# Fitting a minibinder to a helical face of a DUF4406 protein

The site on this DUF4406 domain-containing protein from Flavobacterium posed a problem of mixed chemistry. Its helices displayed nonpolar side chains between an acidic region and a basic one, so a binder had to cover a greasy surface without burying the neighboring charges unpaired. Every structure and effect on binding described here was computed by a predictive model, not measured.

Target sequence: MNKTIYIAGKVTGLPAEPTALKFKEAQDELEAKGFDVINPIELINNPKEDWDVAMNKCLEALEYCDAIFMLPCYTDSKGAMIEHRTATKLGIQIYYELETII

Starting binder sequence: SRLRLNAADVKEFLEFLAELGLGIISADAVANDDGSITVTYTLENGETVERTFPSDTSFVEIVSLALEDIHFSRKKR

Co-folded model of the target and the binder:
Amino acid sequence: MNKTIYIAGKVTGLPAEPTALKFKEAQDELEAKGFDVINPIELINNPKEDWDVAMNKCLEALEYCDAIFMLPCYTDSKGAMIEHRTATKLGIQIYYELETII
Amino acid sequence: SRLRLNAADVKEFLEFLAELGLGIISADAVANDDGSITVTYTLENGETVERTFPSDTSFVEIVSLALEDIHFSRKKR
């Protein structure tokens, strides 16, 4: 049974296509390492969804992940900061560099 | 995995939402004698919300409901 890793990072206020590529590249690397991945851009497949509704859906998914991977500059994202603090309170493993995930 | 809910962690998280500018001005949480937690927060529109959660309420449920309250307060203007 594969472990599941959530990818967190800044989405709101950034150009959609370059941002989706960054998440997809991280997802591809994690999947190549044998993990299942929750990619919030794919999970929230509605660019017009209200931020709070999208955030709640993401937090529900994160609650059941084995770990979270923080993309660079996550401190510039309110959503990613909420996910980081939630992972801390839930005891979910937090990673900052793909190389450290084995 | 779910950790045991406590009022200090809930209060700290709601204050963190306020620090992020998410529409909460202030928050408090108190543990009741029966193990439930009563949460009170003031939203930036001036409304005060009070909610009591049973002791088996998940941390994520409390956070999610606070985000919903913020959402509705911003839409009402």

The 77-residue binder engaged the site mainly through two helices. Helix 1 lay against target M81, I82, R85 and T86 and offered acidic side chains to target K89. Helix 2 ran from target K89, L59 and E63 past M55 and N56 to the acidic pair D50 and D52. This design served as the first running best.

## The nonpolar face of helix 1

The first candidate swapped R to A at position 2, F to I at position 13, F to M at position 16 and L to G at position 67. It was far inferior by the score and was dropped. Binder F13 and F16 had covered target I82 and R85, binder L67 had touched target M55, and binder R2 had paired with target E63. No reliable pose emerged, so lost packing and a glycine-weakened helix were only possible explanations.

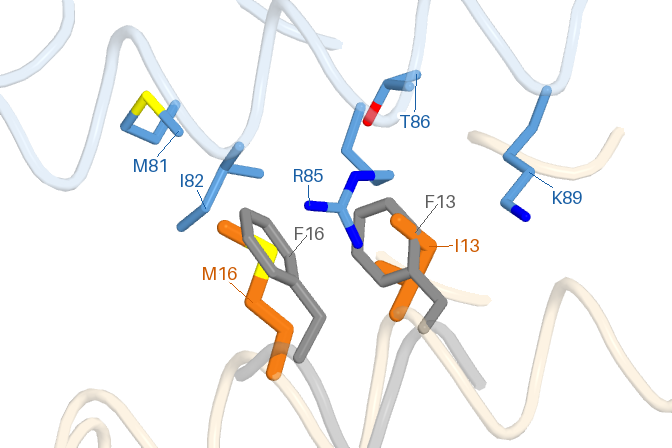
F to I at position 13 and F to M at position 16 near target I82, R85 and T86, with old side chains gray, new ones orange and target residues blue. The close-ups each come from a single predicted structure, whose polar contacts are dashed; the text follows the consensus of the predictions, so the two can differ.

Next came L to F at position 17 and E to L at position 68. Predicted affinity decreased, and the start remained the running best. Binder F17 met target I82 as leucine had, and binder position 68 still only grazed target N56. Binder S64 lost its packing against N56, which may have contributed.

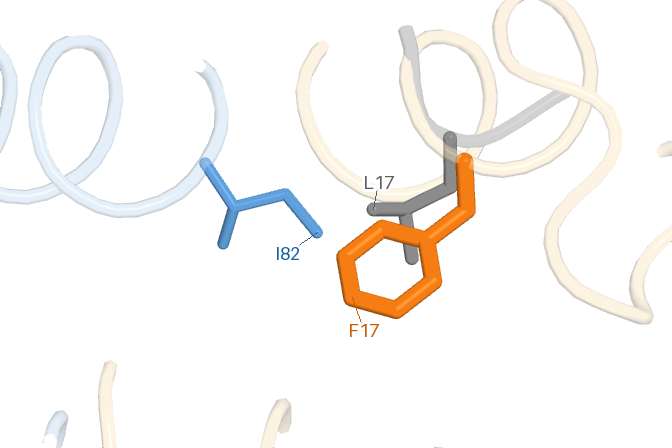
L to F at position 17 beside target I82.

## Helix 2 and the acidic region

Swapping E to R at position 68 and H to N at position 71 was computed to be favorable, and both swaps were kept. Binder H71 had hydrogen-bonded to target D50 and D52, whereas N71 held only D52. Binder R68 merely brushed D52, and binder L67 gained packing against target W51. A positive charge plausibly suited this acidic neighborhood better than a negative one, though neither swap was tested alone.

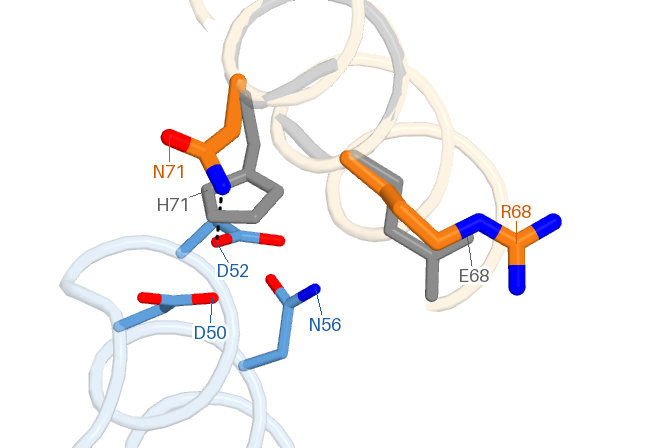
H to N at position 71 and E to R at position 68 near target D50, D52 and N56.

The following candidate combined F to Y at position 16, F to L at position 59, V to Q at position 60 and N to P at position 71. Predicted affinity decreased sharply, and nothing was retained. The binder could not be placed with confidence. Binder V60 had rested on target L59 and E63, and binder N71 had bonded to target D52. Glutamine may have been too polar for the former spot, and proline may have distorted the helix at the latter.

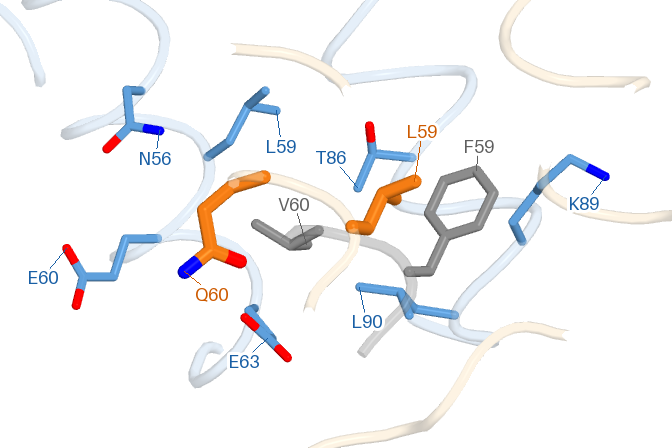
V to Q at position 60 and F to L at position 59 near target L59, E63, K89 and L90.

Another candidate carried S to Y at position 58, S to Q at position 64, R to E at position 68 and K to R at position 75. It was about level by the score, so the running best stood. Binder Q64 still hydrogen-bonded to target N56, now joined by binder E68, and binder R75 preserved the salt bridge to target D50. Binder Y58, in a loop, found no steady partner. The main polar links survived, consistent with the unchanged result.

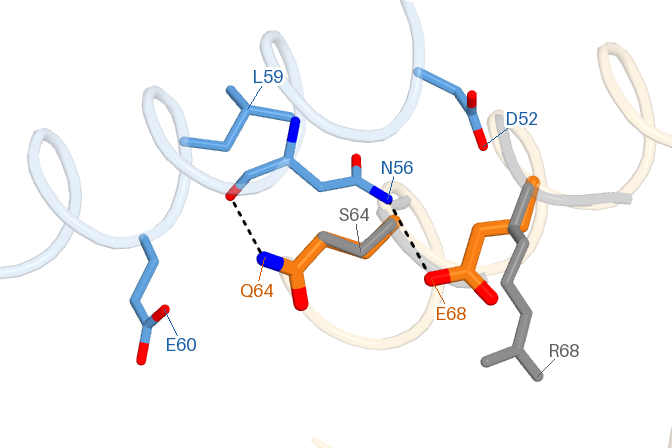
S to Q at position 64 and R to E at position 68 near target D52 and N56.

## Around target R85, K89 and L90

The next swaps were L to H at position 3, T to V at position 48, F to Y at position 53 and F to L at position 59. This candidate was superior by the score and became the running best. In the binder's opening loop, H3 reached target L90 as well as K89, while binder L59 kept K89 but gave up L90. Binder strand positions 48 and 53 made no steady target contact. Farther away, binder L20 and L22 gained packing on target M81 and K78, respectively. No single swap could be credited.

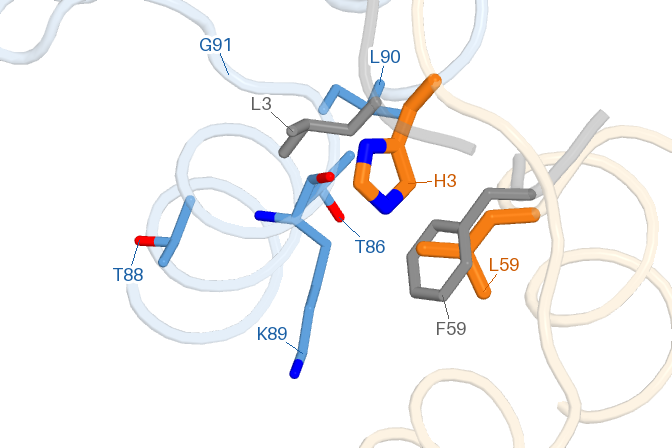
L to H at position 3 and F to L at position 59 near target K89 and L90.

With E to D at position 12, F to I at position 13, L to Q at position 65 and S to N at position 73, predicted affinity increased, and all four were carried forward. Binder E12 had formed a salt bridge with target K89 alone, but the shorter D12 bridged both R85 and K89, a plausible source of the gain. Binder I13 kept target R85 and T86 while releasing I82. Binder positions 65 and 73 had no lasting contact with the target.

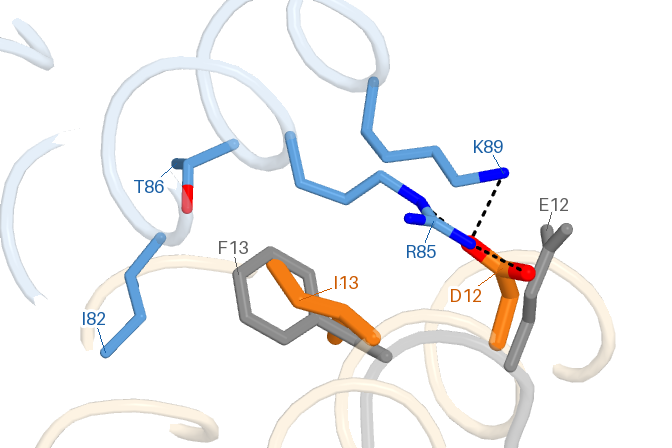
F to I at position 13 and E to D at position 12 near target I82, R85, T86 and K89.

## Across the two binder helices

A candidate with L to F at position 20, V to Y at position 60, S to T at position 64 and R to D at position 68 was computed to be strongly unfavorable and was set aside. Binder L20 had touched target I82, binder V60 had sat against target L59, and binder S64 had bonded to target N56. Larger side chains may have crowded these places, but there was no trustworthy pose to confirm it.

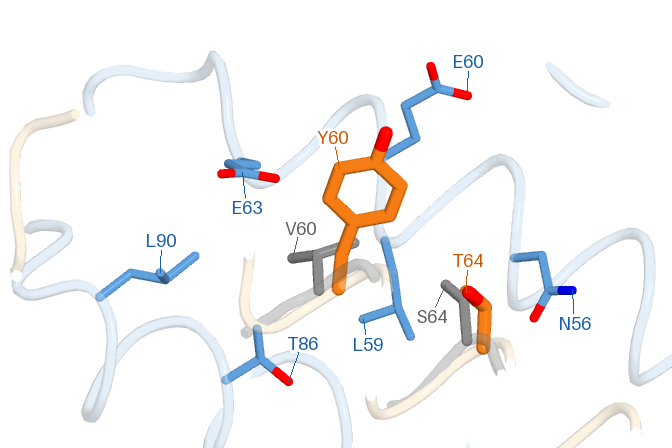
V to Y at position 60 and S to T at position 64 near target N56, L59 and E63.

Then came D to E at position 12, I to M at position 13, A to I at position 18 and N to Q at position 71. Predicted affinity hardly moved, and the swaps were not adopted. Binder E12 lost the bridge to target R85, and binder Q71 lost the hydrogen bond to target D52. Binder M13 traded target T86 for I82, perhaps compensating with nonpolar contact, while binder I18 had no steady partner.

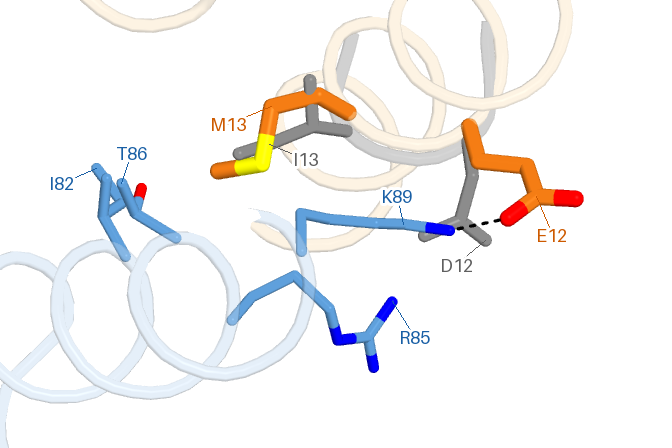
I to M at position 13 and D to E at position 12 near target I82, R85 and K89.

The next candidate swapped F to Y at position 16, L to E at position 59, V to E at position 60 and S to D at position 64. It was far inferior by the score and was discarded. Its pose was uncertain. Binder L59 and V60 had covered target L90 and L59, respectively, so the swaps probably put charges against nonpolar surface, and close to the target's own E60 and E63.

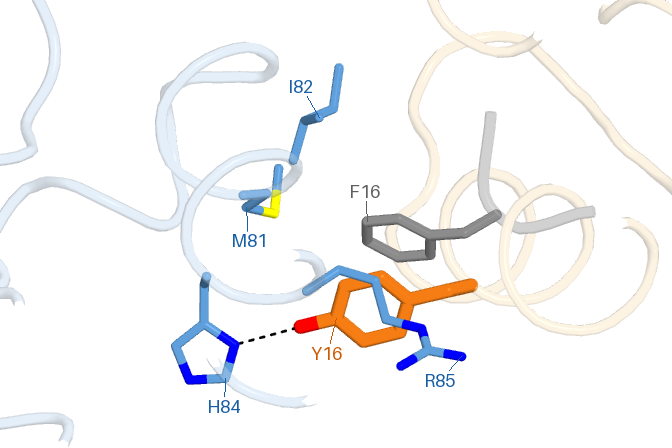
F to Y at position 16 near target M81, I82 and R85.

Swapping F to T at position 16, L to Q at position 20, R to N at position 68 and N to K at position 71 decreased predicted affinity greatly, leaving the running best unchanged. Binder T16 shifted from target M81 to I82, while binder Q20 left I82 for target K78 and M81. Binder K71 gained a salt bridge to target D50, but binder K75 lost its own, and binder S64 loosened its hold on target N56. The new salt bridge thus only replaced an existing one.

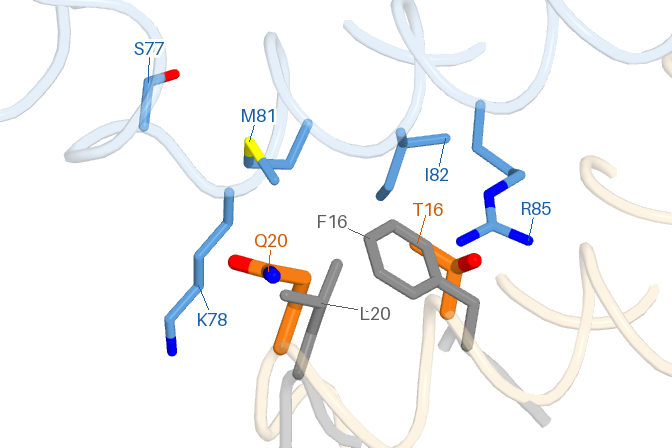
L to Q at position 20 and F to T at position 16 near target K78, M81, I82 and R85.

## Around target N56

The combination of G to N at position 21, V to S at position 60, S to K at position 64 and L to S at position 67 was computed to be highly unfavorable and was not kept. Binder S60 and S67 made hydrogen bonds to target E63 and N56, respectively, but S67 no longer covered target M55, and binder K64 lost serine's bonds to N56. Binder N21 only skimmed target K78, as glycine had. The new polar contacts apparently did not repay what was removed.

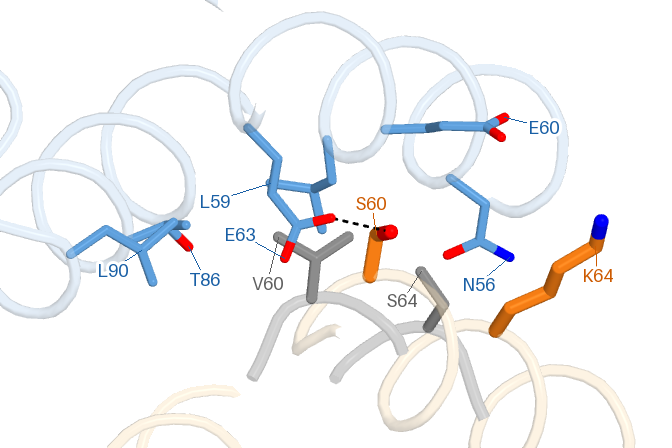
V to S at position 60 and S to K at position 64 near target N56, L59, E60 and E63.

Another candidate brought D to E at position 12, G to W at position 21, S to R at position 64 and N to Y at position 71. By the score it was much inferior, so the running best held. Binder E12 kept both salt bridges, binder W21 scarcely reached target K78, and binder R64 spread across target N56, L59 and E60. However, binder Y71 lost the hydrogen bond to target D52, and binder K75 lost target D50. Those losses may have outweighed arginine's broader contact.

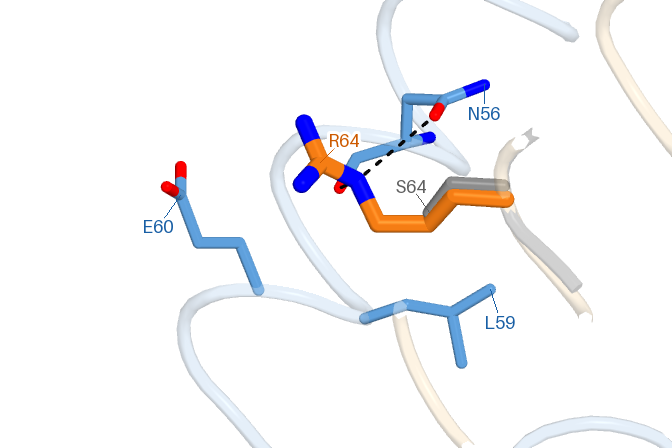
S to R at position 64 near target N56, L59 and E60.

## Binder position 16 and the neighboring helix

With F to D at position 16, G to A at position 21, L to F at position 59 and R to M at position 68, predicted affinity decreased, and the candidate was dropped. Binder D16 left target M81 and formed a salt bridge with R85, while binder D12 lost its bridge to that residue, suggesting competition between the acids. Binder F59 added contact with target T86, and binder positions 21 and 68 remained marginal.

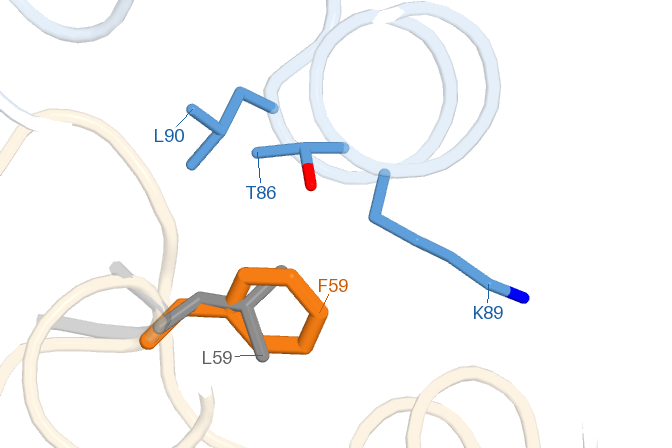
L to F at position 59 near target T86, K89 and L90.

Next were F to Y at position 16, Q to L at position 65, L to K at position 67 and R to D at position 68. Together they were computed to be very unfavorable, and none was retained. Binder Y16 kept phenylalanine's partners, while binder L65 and D68 made little or no contact. Binder K67 still touched target M55 and now bridged to D52, but binder N71 lost its hydrogen bond to D52 and binder K75 its bridge to target D50. The rearranged charges may have disrupted this network.

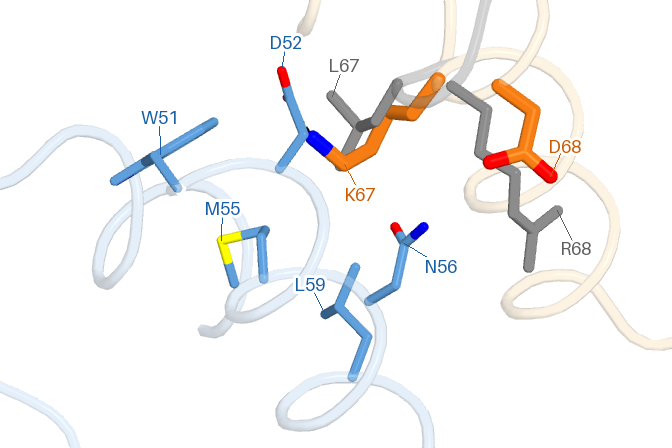
L to K at position 67 and R to D at position 68 near target D52, M55 and N56.

A further candidate swapped L to A at position 5, N to R at position 6, F to L at position 16 and L to F at position 43. It was superior by the score and became the running best. Binder L16 kept target R85 but released M81, and the other swapped residues made no steady target contact. Binder D12, I13 and L67 gained packing on target R85, K89 and W51, respectively, while other contacts disappeared. The contacts did not clearly explain the gain.

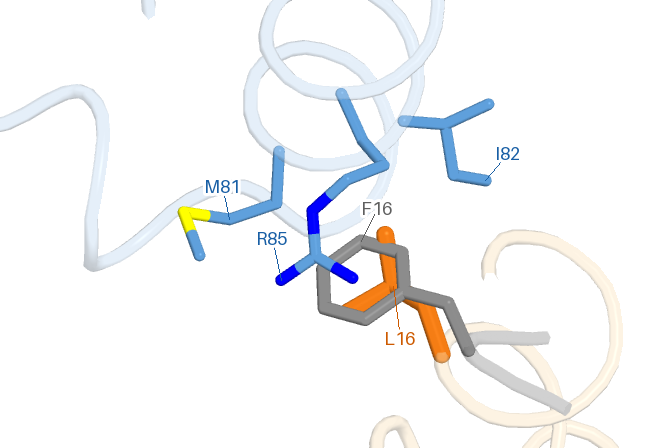
F to L at position 16 near target M81, I82 and R85.

## The whole interface

That candidate was the best overall, far superior to the start by the score, and its interface was predicted with confidence.

Final binder sequence: SRHRARAADVKDILELLAELGLGIISADAVANDDGSITVTYTFENGEVVERTYPSDTSLVEIVSQALRDINFNRKKR

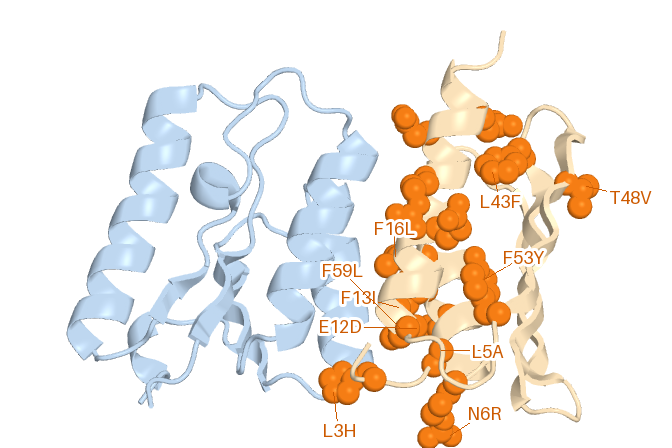
The final complex, with the target pale blue, the binder pale orange and side chains that differ from the start as orange spheres.

The predictions favored a nonpolar center of medium-sized aliphatic side chains. Binder I13, L16, L17 and L20 lined the target helix from K78 to K89. Binder L59 covered target K89 and L90, binder V60 met target L59 and E63, and binder L22 and L67 lay against target W51.

Around that center, they favored matched polar partners: acidic binder D9 and D12 facing target K89, with D12 also reaching R85; a neutral hydrogen-bonding residue at binder position 64 for target N56, with serine retained and glutamine tolerated; binder N71 for target D52; and a positive charge at binder position 75 for target D50.

Because swaps came in groups, the warnings were associations. The predictions disfavored every candidate that replaced binder L20, V60 or L67, placed a polar residue at position 16, or put a charge at position 64. They also went against candidates in which a new salt bridge came at the cost of an established one.